Target, a DUF5365 family protein from Bacillaceae: MKVVTASTPDQHDYITDLIQDLYQRVFPVFFSEEYIKKLREFKLLEIPEINDLSLMETMEVTAAFQTIISILDTLIQSGCPLGFDYVQKFTRNTTLLEKYGIDFPFHLNDFMNITDTYINTEEKRHLM

Starting binder, a 94-residue minibinder: SEEEIEKEIEKIAKETTKLLQKLEKMFEEGKSTKEEREKVAEEILKKIEEILEVAKKSPELKESGEGVAQYFINNAIWLLKRYSIDLYKKFFVN

A model of the two together, with the target as the first chain:
């Protein structure tokens, strides 16, 4: 991942790369290909025009995507539900994205419920 | 005022961006000493602290300043992990 240290156009390209990483690498862990296609059709994660965000706002958006991806990577690596601090951090960052017009309508629990359901079902089969 | 505080944060953010660009070029070119790179990394961390301190002066900008600081923390961590595990450990791991 290249460090984005330049003008707003370069940061917009970097945000686009982060969004591509979400769709291509992260979302497939949790969602079917058909569901991901629907997410794209609904234009989730659409970035405002490059001139609509200030330098500070662009940096906030970049950090929000980086944080969201990091939390989901942690969930994937652990395979276990994450604690309240992660839920709070996830929500703060999705709220920030919505503040700037970027629709990300997921709660961390949506991802953790998928993981927890698979773990709980498997444990029940083995115990029973 | 909020406007003055916001302009100060943007000024520091531009300075911090230039320091990150400088540090990246120093690593890529390989002509700098470890001491020179460490000094630039220290300066970046001081700038991040300045952003947080300035943002605290405005309740409305506190969270925005934290977001900007997090952006620079993420980029500094990424840069140091990629090029210098020793400096990453020094500044981000005890």
């Amino acid at each position: 991942m290249k460090v984005v240290t330049a003008s707003t156009p370069d940061q917009h390209d970097y945000i686009t790369d982060l969004i591509q990483d979400l769709y291509q690498r992260v979302f497939p862990v949790f969602f079917s290909e058909e569901y991901i296609k629907k997410l794209r059709e609904f234009k989730l994660l659409e970035i405002p025009e490059i001139n609509d965000l200030s330098l500070m706002e662009t940096m906030e958006v970049t950090a929000a995507f980086q944080t969201i991806i990091s939390i989901l990577d942690t969930l994937i690596q652990s395979g276990c539900p994450l604690g309240f601090d992660y839920v709070q951090k996830f929500t703060r960052n999705t709220t920030l994205l919505e503040k700037y017009g970027i629709d990300f309508p997921f709660h961390l629990n949506d991802f953790m419920n998928i993981t927890d359901t698979y773990i709980n079902t498997e444990e029940k089969r083995h115990l029973m | 005022s909020e406007e003055e505080i916001e302009k100060e944060i943007e000024k520091i953010a531009k300075e911090t961006t230039k320091l990150l660009q400088k540090l990246e070029k120093m690593f890529e070119e390989g002509k700098s000493t470890k001491e020179e790179r460490e000094k630039v990394a220290e300066e970046i961390l001081k700038k991040i602290e300045e952003i947080l301190e300035v943002a605290k002066k405005s309740p409305e900008l506190k969270e925005s300043g934290e977001g900007v600081a997090q952006y620079f923390i993420n980029n500094a961590i990424w840069l140091l992990k990629r090029y210098s595990i020793d400096l990453y450990k020094k500044f981000f791991v005890n």

The site comprises the target's N-terminal loop, M1 to A6, and a helical surface that includes Q11, M56, M59, E60, A63 and Q66. The binder meets it with helices 1 and 3. All structures and binding outcomes here are computed, and none has been checked by experiment. Residues are the binder's unless marked as the target's.

The first mutant is S64→K + W78→F, in helix 3, where S64 hydrogen-bonds to target E60 and W78 lies against target M1 and K2. In a word, predicted binding is better, and both edits are kept. K64 runs along target M56 and E60 and forms a salt bridge with target E57, while F78 retains target M1. Lysine plausibly suits this acidic patch, though the edits' contributions are not separated.

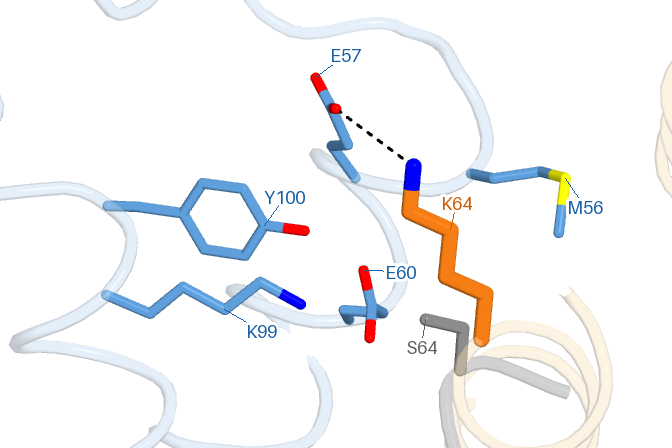
S64→K near target M56, E57 and E60, with the old side chain gray, the new one orange and target residues blue. The close-ups each come from a single predicted structure, whose polar contacts are dashed; the text follows the consensus of the predictions, so the two can differ.

A13→V alters a helix 1 residue that touches target M59. The edit appears to raise predicted affinity and is carried forward. Valine keeps that contact and probably fills the space beside the methionine more fully. Elsewhere, E24 gains a hydrogen bond to the backbone of target V3, while K14 and Q21 lose target L55 and T5, respectively.

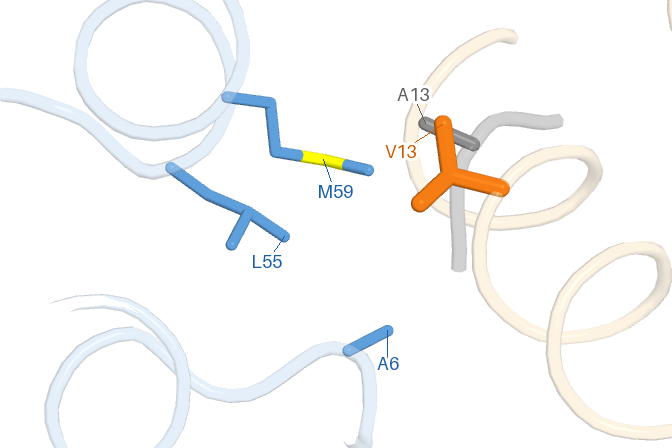
A13→V with target A6, L55 and M59.

In K14→Y + Q70→E + R82→E, K14 of helix 1 grazes target A6, while in helix 3 Q70 rests on target A63 and R82 grazes target M1. Given these edits, the binder is expected to bind better, and all three join the best design so far. Y14 and E70 touch much what their predecessors did, but E82 hydrogen-bonds to the backbone of target M1. N75 also gains target M1, and F78 target Q66. A firmer hold on the N-terminus may be responsible, but no edit is isolated.

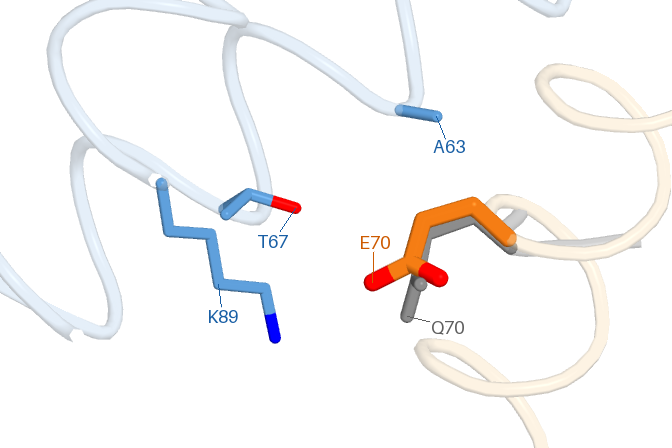
Q70→E with target A63, T67 and K89.

E24→Y replaces a helix 1 glutamate that contacts target K2 and V3 and hydrogen-bonds to the V3 backbone. Against the best design so far, its modelled binding is judged worse. Tyrosine touches target M1 and V3 and bonds to the M1 backbone instead, apparently a poor trade for the original bond and an acid near target K2.

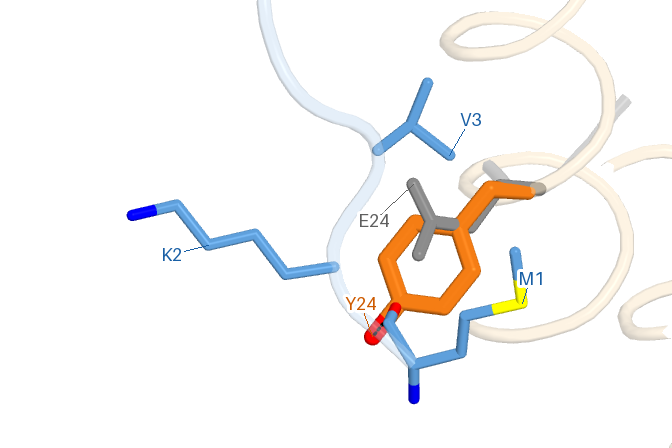
E24→Y with target M1, K2 and V3.

E6→M changes a helix 1 residue lying against target M56. The prediction is, in short, far worse. Despite its hydrophobicity, the new methionine makes no lasting contact with the target. Lost cover for target M56 may contribute, but hardly explains so large a drop.

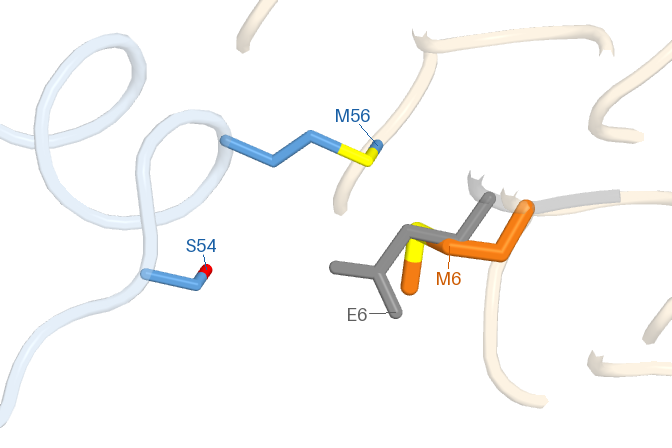
E6→M with target S54 and M56.

T17→S trims a helix 1 residue that sits against target T5. Predicted affinity appears much lower. Serine touches target A6 instead, and Y71 gains a hydrogen bond to the backbone of target V4. Threonine's methyl group probably helps seat the loop.

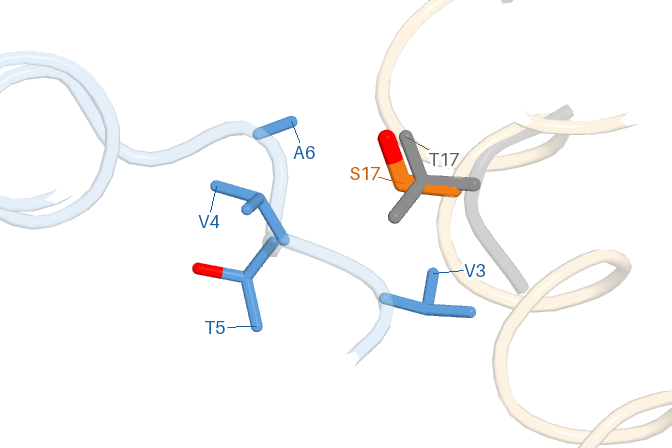
T17→S with target V3 to A6.

E6→K + E82→R reverses the charges at the helix 1 contact with target M56 and the helix 3 bond to target M1. With these edits, the binder is expected to bind less well. K6 still touches target M56, but R82 only brushes target M1, and N75, F78 and K64 lose target M1, Q66 and M56, respectively. E28 gains a salt bridge with target K2. The loss at the N-terminus fits a useful role for E82, although K6 may share the blame.

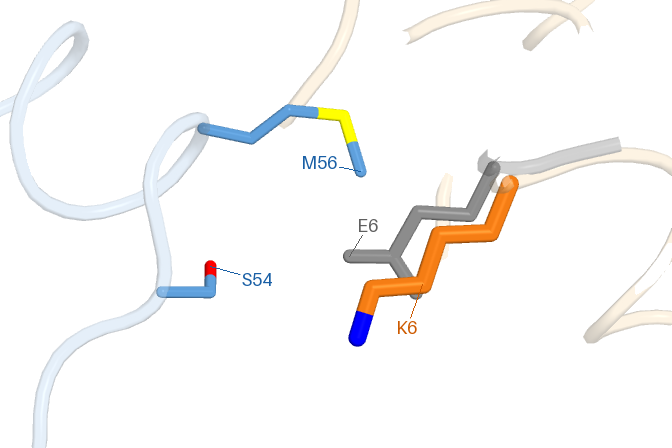
E6→K with target S54 and M56.

L20→K + Q21→S replaces two helix 1 residues that contact target V3. Its computed binding is rated far below that of the best design so far. Neither new residue holds a contact, E24 loses target V3, and N75 exchanges target M1 for a hydrogen bond to target Q66. A charged residue and a short polar one probably make a poor seat for valine.

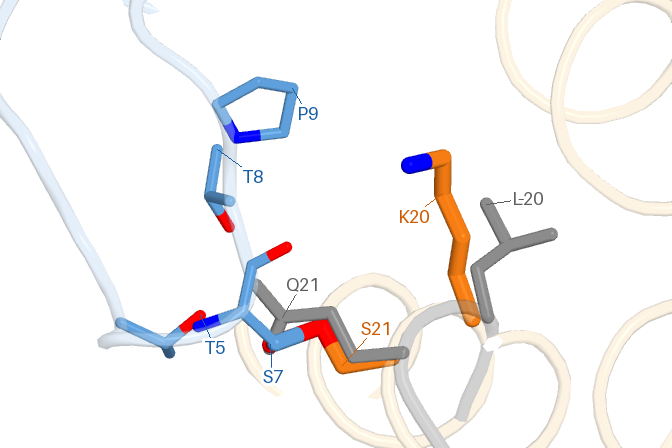
L20→K + Q21→S with target T5, S7, T8 and P9, the old binder superposed on the new pose.

F78→I removes a helix 3 ring that touches target M1 and Q66. Put briefly, predicted binding is far worse. Isoleucine keeps only target M1, while N75 loses that residue and K64 loses target M56. A shorter, branched side chain seems unable to span the gap as phenylalanine does.

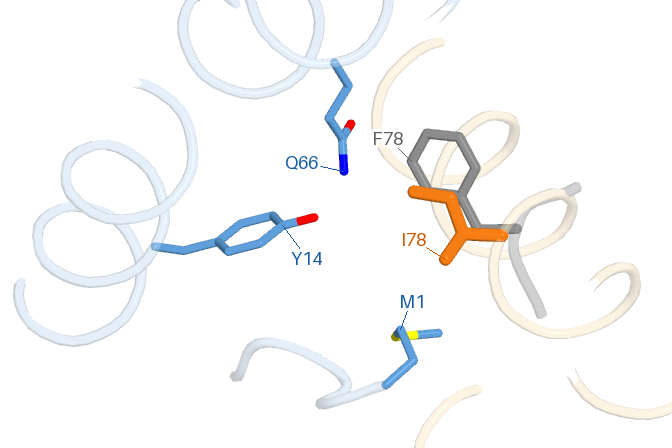
F78→I with target M1, Y14 and Q66.

E70→G + F72→M alters helix 3 residues that rest on target A63 and M59, respectively. The pair appears to lower predicted affinity sharply. M72 keeps its partner, but G70 scarcely reaches target A63. N74 loses its bond to that residue's backbone, and E63 its salt bridge with target K99. Glycine may loosen the helix, though the loss of the ring could also matter.

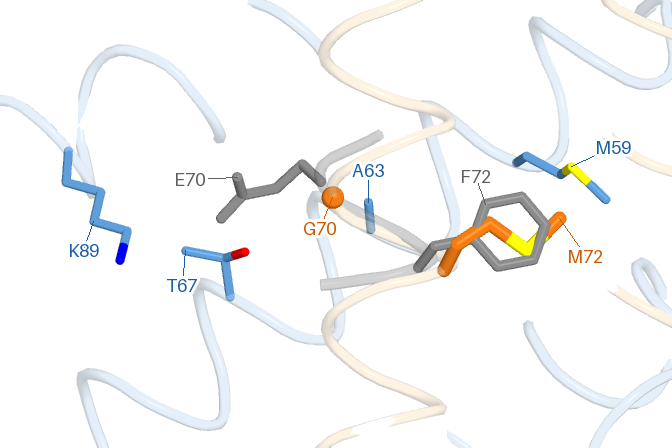
E70→G + F72→M with target M59, A63, T67 and K89.

E24→L returns to the glutamate that engages target K2 and V3. With leucine there, weaker binding is expected. L24 touches target V3 but cannot hydrogen-bond through its side chain. L79 gains target M1, while E82 loses its bond to it. Nonpolar contact alone seems insufficient here.

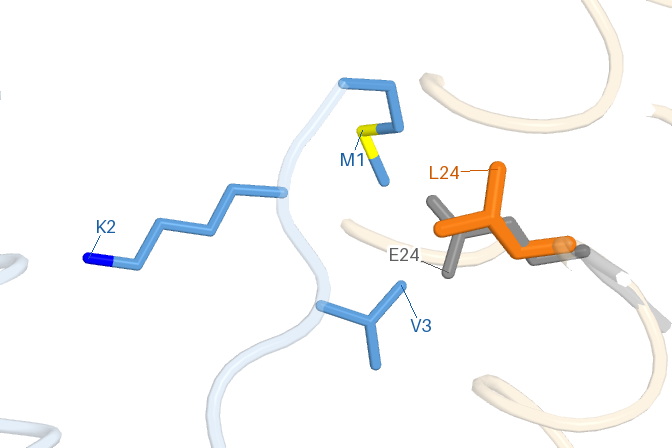
E24→L with target M1, K2 and V3.

G67→D adds a side chain where helix 3 passes lightly over target M59, E60 and A63. Modelled binding is judged far poorer than in the best design so far. Aspartate touches target L96 and forms a salt bridge with target R92, but presses against the like-charged target E60. E63 loses target K99, and Q21 and E24 lose contacts with target V3. Crowding and repulsion probably outweigh the new ion pair.

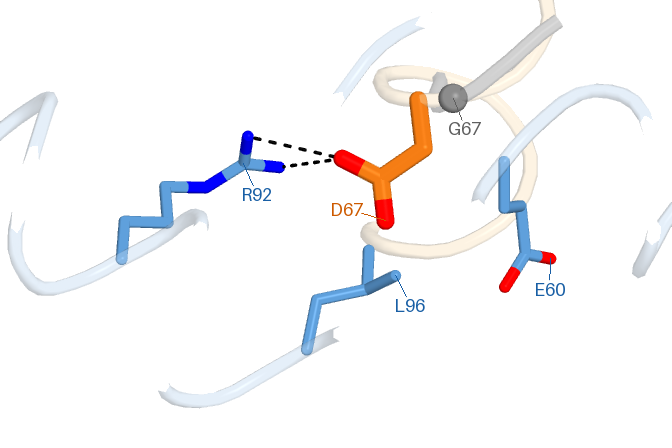
G67→D with target E60, R92 and L96.

T17→F enlarges the residue beside target T5. In a word, the prediction is worse. The ring reaches target V4, T5, A6 and M59, yet N75 loses target M1. The extra bulk may displace the loop; together with the serine result, this suggests a space sized for threonine.

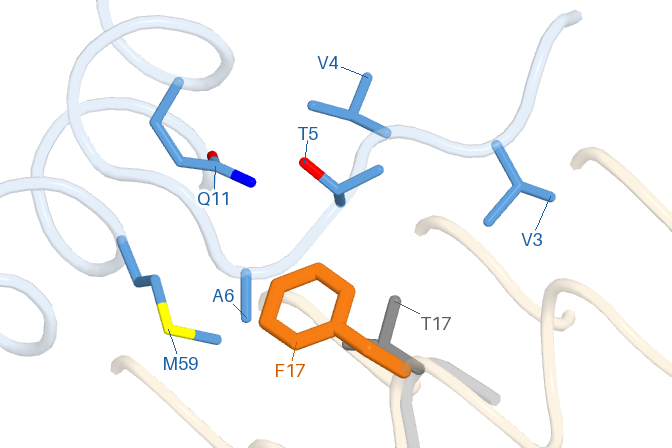
T17→F with target V4, T5, A6 and M59.

K64→A shortens the lysine that lies along target M56, E57 and E60. This appears to leave predicted affinity lower. Alanine retains only target M56 and forfeits the salt bridge, which suggests that lysine's reach and charge are useful.

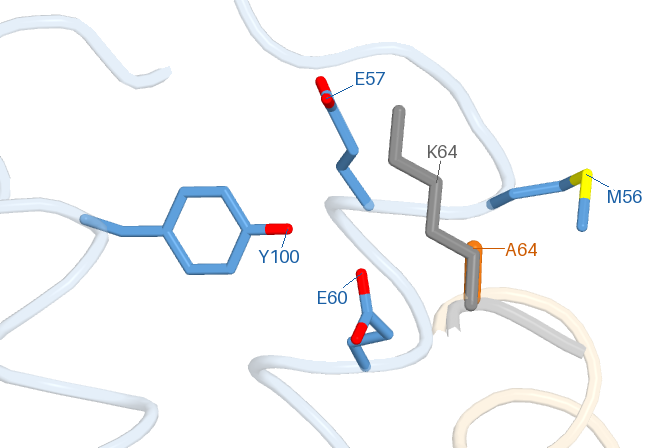
K64→A with target M56, E57 and E60.

F78→Y adds a hydroxyl to the ring between target M1 and Q66. So edited, the binder is expected to bind more weakly. Tyrosine keeps target M1 but loses target Q66, as isoleucine does. The hydroxyl may shift the ring from its preferred position.

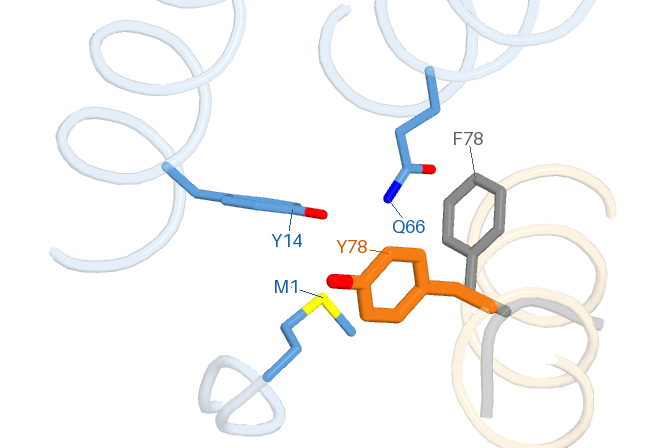
F78→Y with target M1, Y14 and Q66.

E6→S + I9→T + K64→Y changes three residues that touch target M56, one of which also pairs with target E57. Its predicted binding is rated far worse than that of the best design so far. The model finds no reliable bound arrangement, so new contacts cannot be described. Uncovering the methionine while removing the salt bridge is a plausible cause.

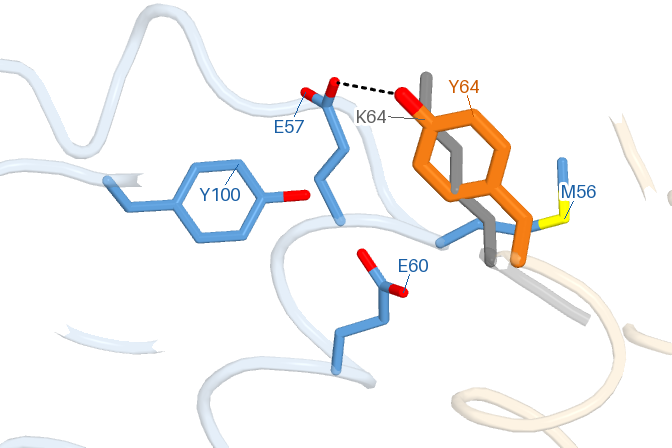
K64→Y with target M56, E57 and E60.

E24→R reverses the charge beside target K2 and V3. The computed outcome is, in brief, worse. Arginine finds no stable partner, L20 and Q21 lose target V3, and N75 loses target M1. Repulsion from target K2 may contribute, and, like tyrosine and leucine, arginine lacks the bond to the target V3 backbone.

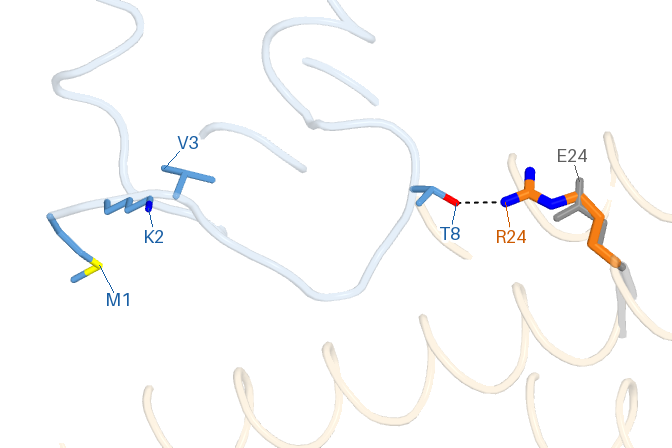
E24→R with target M1, K2 and V3.

Y71→F removes the hydroxyl from a helix 3 residue that hydrogen-bonds to target Q11 and lies against target Q11, M59 and T62. Predicted affinity appears to fall steeply. The ring keeps its neighbors, but the hydrogen bond disappears and N75 loses target M1. That bond probably anchors the ring and satisfies the glutamine's amide.

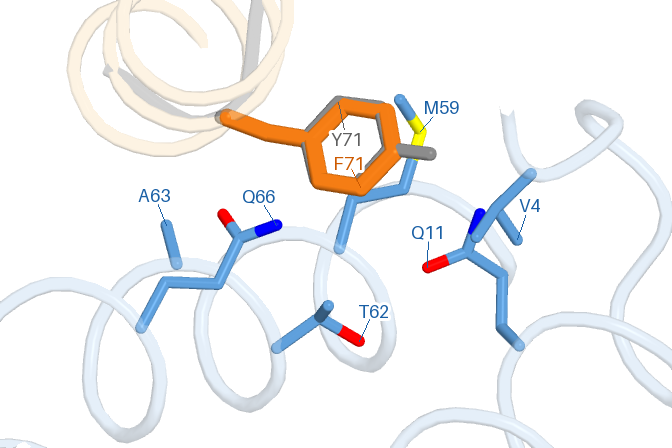
Y71→F with target Q11, M59 and T62.

The best design overall carries A13→V + K14→Y + S64→K + Q70→E + W78→F + R82→E. It is predicted to bind far better than the starting binder, with a confidently modelled interface.

Final binder: SEEEIEKEIEKIVYETTKLLQKLEKMFEEGKSTKEEREKVAEEILKKIEEILEVAKKSPELKEKGEGVAEYFINNAIFLLKEYSIDLYKKFFVN

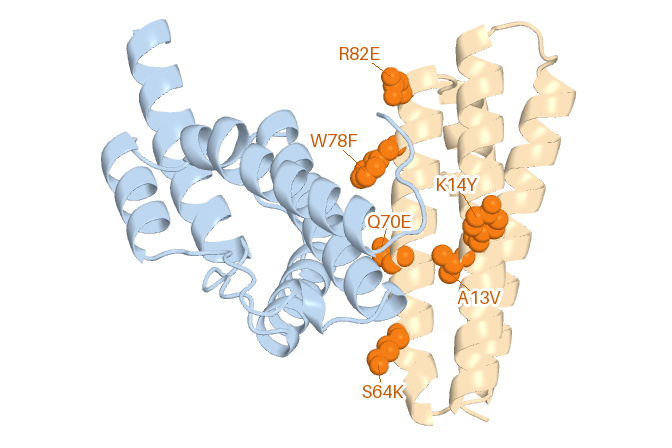
The final complex, with the target pale blue, the binder pale orange and side chains that differ from the start as orange spheres.

The predictions favor a binder that covers target M56 and M59 while holding the N-terminal loop. E6, I9, L61, V13, V68 and F72 supply that cover, with valine preferred to alanine at 13. The loop is best served by a small branched T17, an acidic E24 that bonds to its backbone, and a plain phenyl ring at 78. L20, Q21 and E82 also appear useful there, though they are tested only in combination. On the helical surface, the predictions favor a hydroxyl-bearing Y71 for target Q11, a long, positive K64 for target E57 and E60, and glycine at 67. They disfavor an acid pressed against target E60, a ring at 17, methionine at 6, and edits that trade away the hydrogen bonds of E24 or Y71.